Designing a minibinder against a Kitasatospora recombinase

How does a small helical protein grip a surface where aromatic and aliphatic side chains lie among charges and open loops? Burying the nonpolar groups is favorable, but any polar group buried with them needs a partner to replace the water it loses. That is the problem posed by our target, a resolvase/invertase-type recombinase catalytic domain-containing protein from an unclassified Kitasatospora.

The target sequence, possibly one domain of the protein: MRIAHPYPTGTRSASYLRCYPADTWRMRAHREMLSRHAVRIGLPEPVVFIDNGCRSFDPLPRLEELVQHAAAGHFGVVLVPGSWVFSLNDEEAHRVRSRLAAHGCHVLEPPHVRSRAGNRPG

The starting binder, 64 residues long: GPSIFELWVAYSMSTLRSLLENGTPEESAQFLRQQIRALERMEPSPEVRAVLAFFREVLREVEA

Predicted starting complex, target first:
Amino acid sequence: MRIAHPYPTGTRSASYLRCYPADTWRMRAHREMLSRHAVRIGLPEPVVFIDNGCRSFDPLPRLEELVQHAAAGHFGVVLVPGSWVFSLNDEEAHRVRSRLAAHGCHVLEPPHVRSRAGNRPG
Amino acid sequence: GPSIFELWVAYSMSTLRSLLENGTPEESAQFLRQQIRALERMEPSPEVRAVLAFFREVLREVEA
Repeated sequence: MRIAHPYPTGTRSASYLRCYPADTWRMRAHREMLSRHAVRIGLPEPVVFIDNGCRSFDPLPRLEELVQHAAAGHFGVVLVPGSWVFSLNDEEAHRVRSRLAAHGCHVLEPPHVRSRAGNRPG
Repeated sequence: GPSIFELWVAYSMSTLRSLLENGTPEESAQFLRQQIRALERMEPSPEVRAVLAFFREVLREVEA
């Protein structure tokens, strides 16, 4: 079974993480999860953006920086563990996804993609 | 090493614990609803079902 490669050759990727309260040890494991997924689907190592210690409604300076890079064409993909990193409010999270999509940047959530051949017995 | 799903579960549990200890009940409920929806979109498996059942139980407790 071949792994689908949905992106043009040379597509760069970013990852975005947010944690509250601030936590550096859990961040390393979460970065590794996203890095392993990027490699599995044929993307280069992601450039990592982290808003550590920020609540959903706080200013998110690394997220804004990521959006600026996306607007400049630097990324075609943003990997996240789930939409909650953008906001706990679904409408706000959707707006972030739409902002990135407007710049040609697709948001991927690894748990929604089969991590193996698709018929693993579990 | 742990699977991508196992790492996602570990991250979700750590976040949930932090929200239950340091957040509001509404923050916990919002997070749980997002995680439940994510699990509902995943390919069914005994592992997915077990985590889903657990998050649903915690959500009921938070909303009680």

All structures and binding effects here are inferred by computation, and none has been measured. Each mutant is made from, and compared with, the working design, meaning the best so far. Substitutions always refer to the binder, which at the outset has no reliably modelled position on the target.

What happens with S3I and E43Q, both in loops, together with E27Q in helix 2?

Result: Computed binding goes down. The mutant loses a hydroxyl and two negative charges, but neither version docks convincingly, so contacts cannot explain the decline. We keep the starting design.

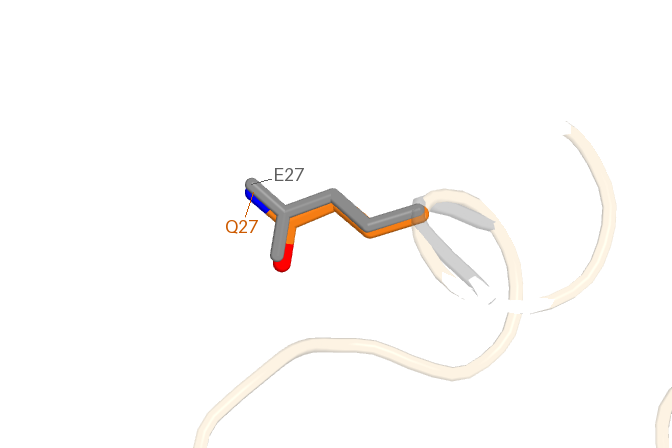
E27Q, with the old binder laid onto the new pose and no target residue close enough to draw; in close-ups, old side chains are gray, new ones orange and target residues blue. In every panel, a dashed line is a polar contact in that particular model; only those that persist from model to model count as bonds in the text.

What does E43F do, putting an aromatic ring in place of that loop's acid?

Result: Predicted binding is about the same. The binder's placement remains uncertain, and the substitution is set aside.

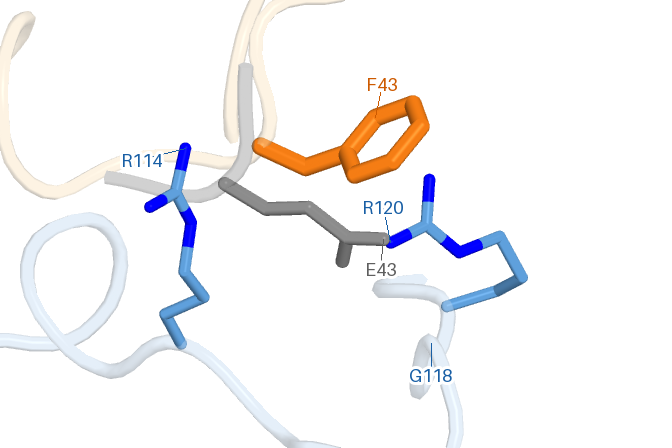
E43F with target R114, G118 and R120.

How about N22H in helix 1 with Q30M in helix 2?

Result: The mutant is expected to be a stronger binder, and it becomes the working design. A definite pose emerges, with H22 against target P21 and M30 against target F57 and L88. Methionine plausibly suits those nonpolar loop residues better than glutamine's amide, although either substitution could be responsible.

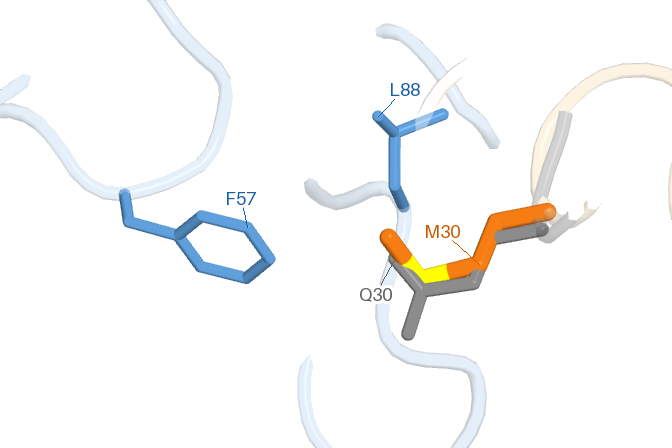
Q30M with target F57 and L88.

What follows from A10Q in helix 1 and F31Y in helix 2?

Result: Computed binding goes up, and both are carried forward. Position 10 makes no lasting contact before or after. F31 lay against target W84, while Y31 touches both W84 and L88. Wider coverage of this hydrophobic patch may help, but its effect is not separated from that of Q10.

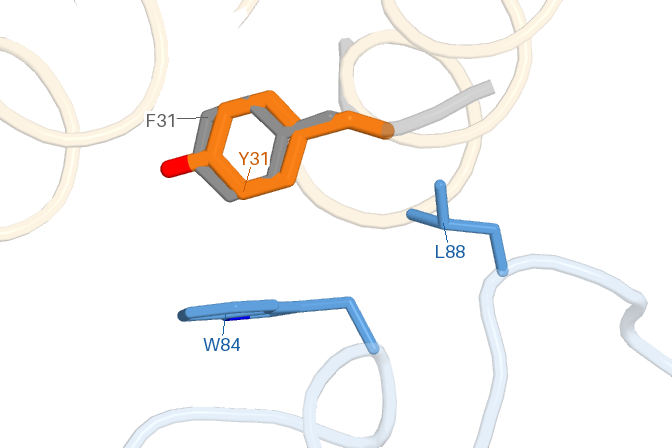
F31Y with target W84 and L88.

Suppose we combine Q34E in helix 2 with E43Y in the loop?

Result: This mutant is far less likely to bind, by the model, and is discarded. It has no dependable pose. Q34 had rested on target W84 and hydrogen-bonded to target D90 and the backbone of W84, S87 and L88, whereas E43 only grazed target H112 and R114. Glutamate lacks the amide's hydrogen-bond donor and would bring a negative charge up to D90, so Q34E is the likelier cause.

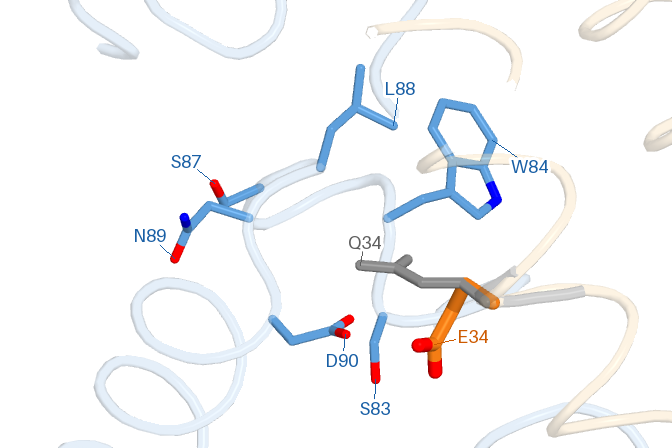
Q34E overlaid on the earlier pose, with target S83, W84, S87, L88, N89 and D90.

What do L7M and Y11F in helix 1 do alongside Q35R in helix 2?

Result: The trio is expected to enhance affinity and joins the working design. The pose shifts. Position 7 keeps target M33 and exchanges R36 for H37. Position 11 keeps target H30 and P81, leaving W84 for M33 and L34. R35 lies against target W84, which Q35 hardly reached.

Elsewhere, Q10 meets target M33, S14 hydrogen-bonds to target H30, and M30 reaches target N89. P2 loses its backbone hydrogen bond to target R36, and W8 gives up target M33 and a hydrogen bond to the P81 backbone. With so much moving, this mutant alone cannot assign the credit.

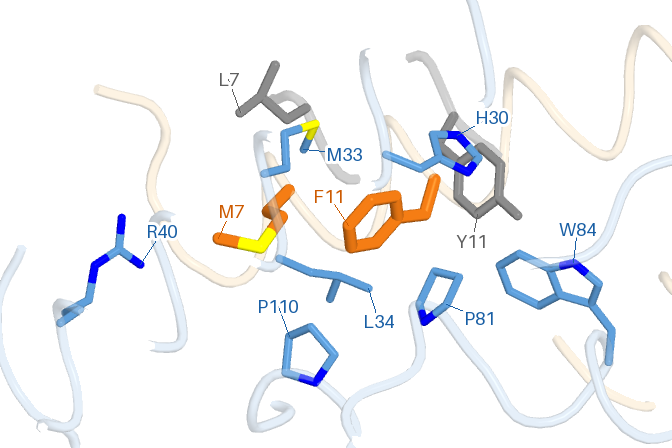
Y11F and L7M with target H30, M33, L34, R40, P81, W84 and P110.

What if F11Y alone puts the hydroxyl back?

Result: The mutant is predicted to bind much more weakly, so F11 stays. The ring keeps target H30, M33 and P81 but trades L34 for W84. Q34 gains a hydrogen bond to the target L88 backbone, while M7 loses target H37 and Q10 loses target M33. Y11 forms no hydrogen bond with the target, suggesting that its hydroxyl takes up room and sheds water for no return.

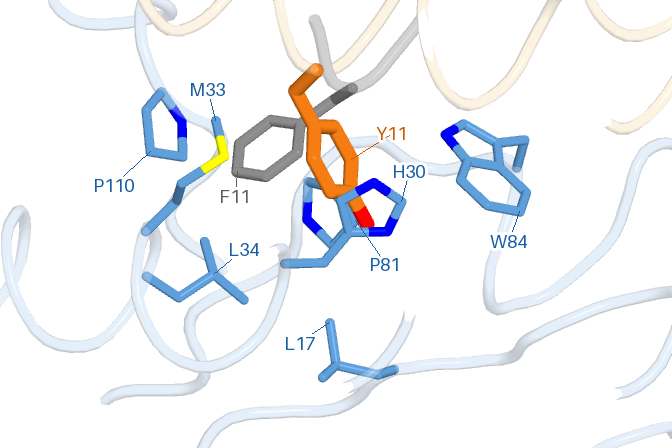
F11Y with target L17, H30, M33, L34, P81, W84 and P110.

Where do R41Y in helix 2 and M42A in the adjoining loop lead?

Result: Computed binding goes down sharply, the pose becomes uncertain, and neither is kept. R41 had no persistent target contact and M42 only brushed target V113, so the old contacts do little to explain the loss.

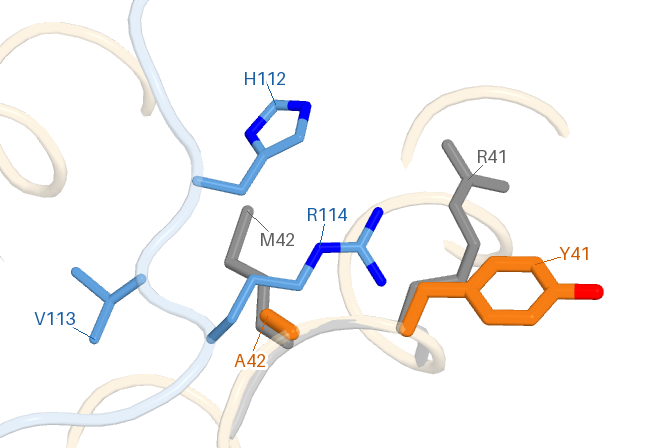
M42A and R41Y overlaid on the earlier pose, with target H112, V113 and R114.

What does reversing the loop's charge with E43K do?

Result: It is expected to reduce affinity greatly, and we retain E43. The glutamate lay against target S115, while the mutant finds no settled placement. Repulsion between lysine and nearby target R114 is one possible reason.

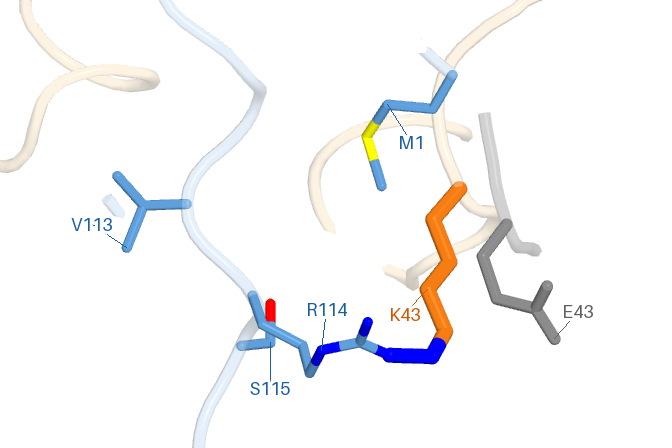
E43K with target M1, V113, R114 and S115.

How do two shorter side chains fare, M7V in helix 1 and E43D in the loop?

Result: The mutant is expected to be a much weaker binder and is dropped. D43 keeps target S115 and adds a salt bridge with target R114. However, V7 touches target M33 without reaching H37, and Q10 loses M33. Valine is short and β-branched, a poor helix former, which may outweigh the new ion pair. A new salt bridge does not guarantee a predicted gain.

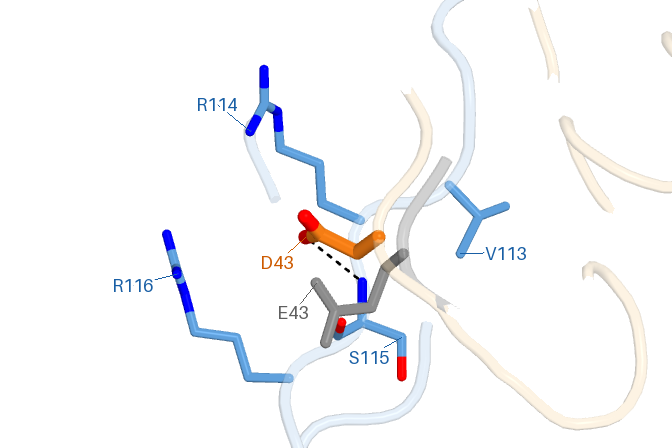
E43D with target V113, R114, S115 and R116.

What happens when F11M replaces the helix 1 ring with a flexible chain?

Result: The mutant is predicted to bind more tightly and takes over as the working design. F11 touched target H30, M33, L34 and P81, while M11 touches A29 and H30. M7 loses target H37, Q10 loses target M33, and S14 loses its hydrogen bond to target H30. In exchange, I4 reaches target R40, W8 hydrogen-bonds to the target P110 backbone, and M42 meets target P111. The slimmer side chain may let the rest of the binder seat better.

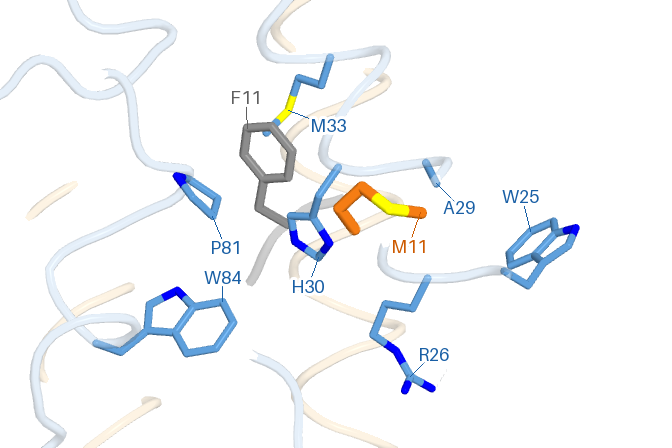
F11M with target W25, R26, A29, H30, M33, P81 and W84.

And H22L in helix 1 with R35N in helix 2?

Result: Computed binding goes down steeply, with no trustworthy pose, and both are rejected. H22 had rested on target P21. R35 had come to hydrogen-bond to the target P81 backbone and form a salt bridge with target E109. Short, neutral asparagine probably cannot replace that reach and charge, though losing the histidine may matter too.

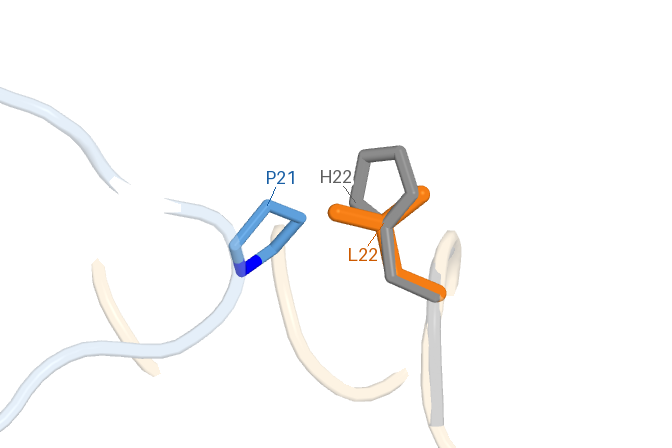
H22L overlaid on the earlier pose, with target P21.

What about H22E in helix 1 with Q34R and R35Q in helix 2?

Result: By the model, this mutant is much less likely to bind, so the working design stands. The pose dissolves, taking with it the contacts of H22 and R35 and the hydrogen-bond network of Q34. Arginine might pair with target D90, but it may be too long for the space that Q34 fills beside target S83 and W84. No single substitution can be blamed.

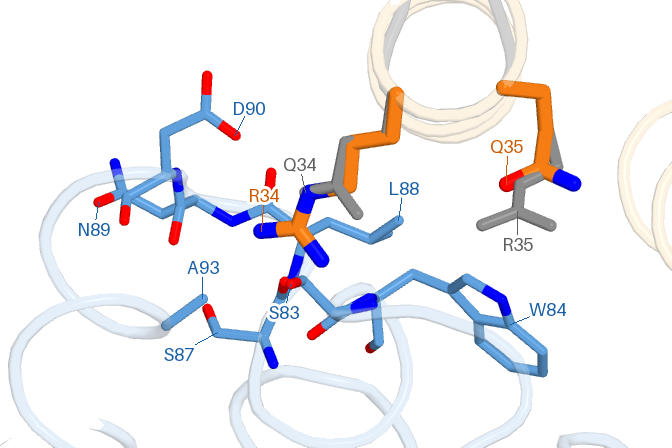
Q34R and R35Q overlaid on the earlier pose, with target S83, W84, S87, L88, N89, D90 and A93.

What comes of M7A in helix 1 with Y31P and A38G in helix 2?

Result: The set is expected to reduce affinity severely and is not adopted. The binder no longer docks consistently. M7 had touched target E32, M33 and R36, Y31 had covered target W84 and L88, and A38 had skimmed target E109. Besides the lost nonpolar surface, proline and glycine probably destabilize helix 2.

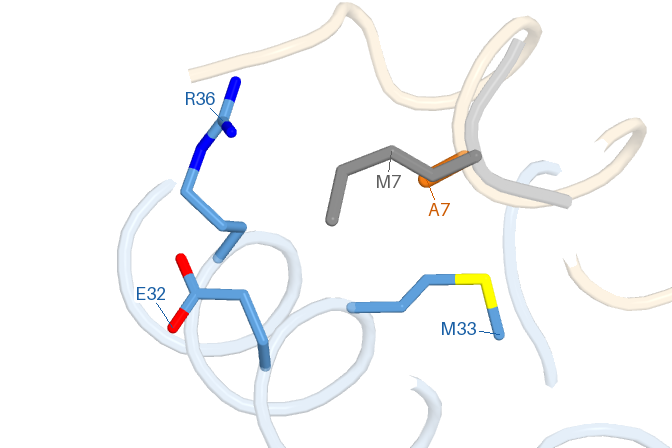
M7A overlaid on the earlier pose, with target E32, M33 and R36.

What does F54E do over in helix 3?

Result: Computed binding goes up, and E54 enters the working design. Neither side chain keeps in contact with the target, so the interface does not explain the gain. An indirect effect on the binder's fold or charge is possible.

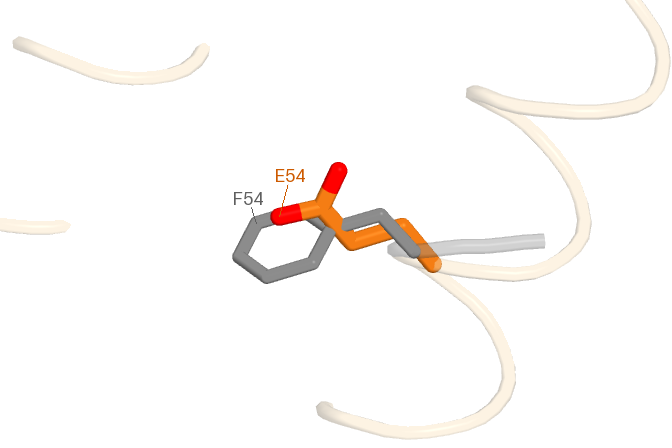
F54E, with no target residue close enough to draw.

How does M11Y play out in this version of helix 1?

Result: The mutant is predicted to bind more weakly, and M11 remains. Y11 keeps target A29 and H30 and adds W25 and M33, again without hydrogen-bonding to the target. Touching more residues apparently does not offset the cost of a rigid ring with a polar tip.

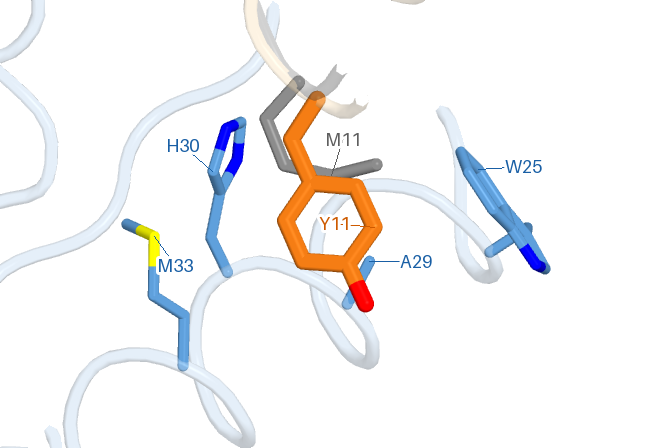
M11Y with target W25, A29, H30 and M33.

What does M7L do, one turn along the same helix?

Result: Computed binding is essentially unchanged, and we stay with M7. Both side chains lie against target M33 and R36, suggesting that either supplies enough nonpolar bulk.

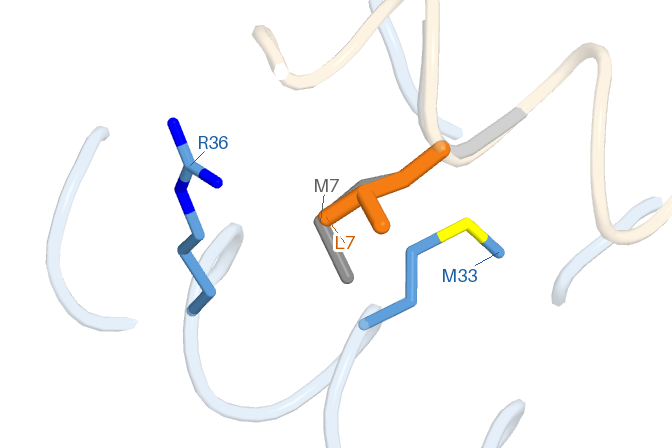
M7L with target M33 and R36.

The best design overall is the F54E mutant, which also carries L7M, A10Q, Y11M, N22H, Q30M, F31Y and Q35R. It is predicted to bind far more tightly than the start, with a confidently modelled interface.

Its sequence: GPSIFEMWVQMSMSTLRSLLEHGTPEESAMYLRQRIRALERMEPSPEVRAVLAEFREVLREVEA

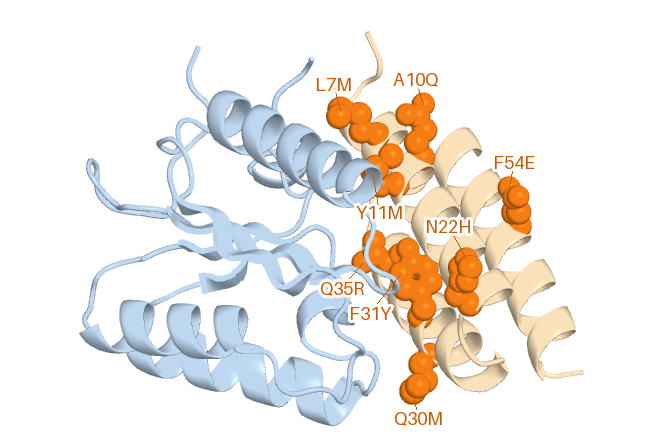
The final complex, with the target pale blue, the binder pale orange and side chains that differ from the start as orange spheres.

So what does this target want? On binder helix 2, the predictions favor M30 and an aromatic Y31 over the hydrophobic patch of target F57, W84 and L88. They favor a neutral amide, Q34, hydrogen-bonding to target D90 and the neighboring backbone, and a long donor, R35, reaching the target P81 backbone. At the edge, E27 pairs with target R55 and R37 with target D90. These preferences rest on modelled contacts and combined substitutions.

On helix 1, single substitutions give firmer guidance. The predictions favor flexible, nonpolar methionine at position 11, against target A29 and H30, and either methionine or leucine at position 7, against target M33 and R36. I4, W8 and M42 gather around target P111, while H22 rests on target P21. Away from the interface, glutamate is preferred to phenylalanine at position 54.

The predictions argue against tyrosine at position 11 and lysine at 43. Less certainly, they disfavor short side chains at 7, a charge at 34, loss of the arginine at 35, the R41Y and M42A pair, and helix breakers in helix 2.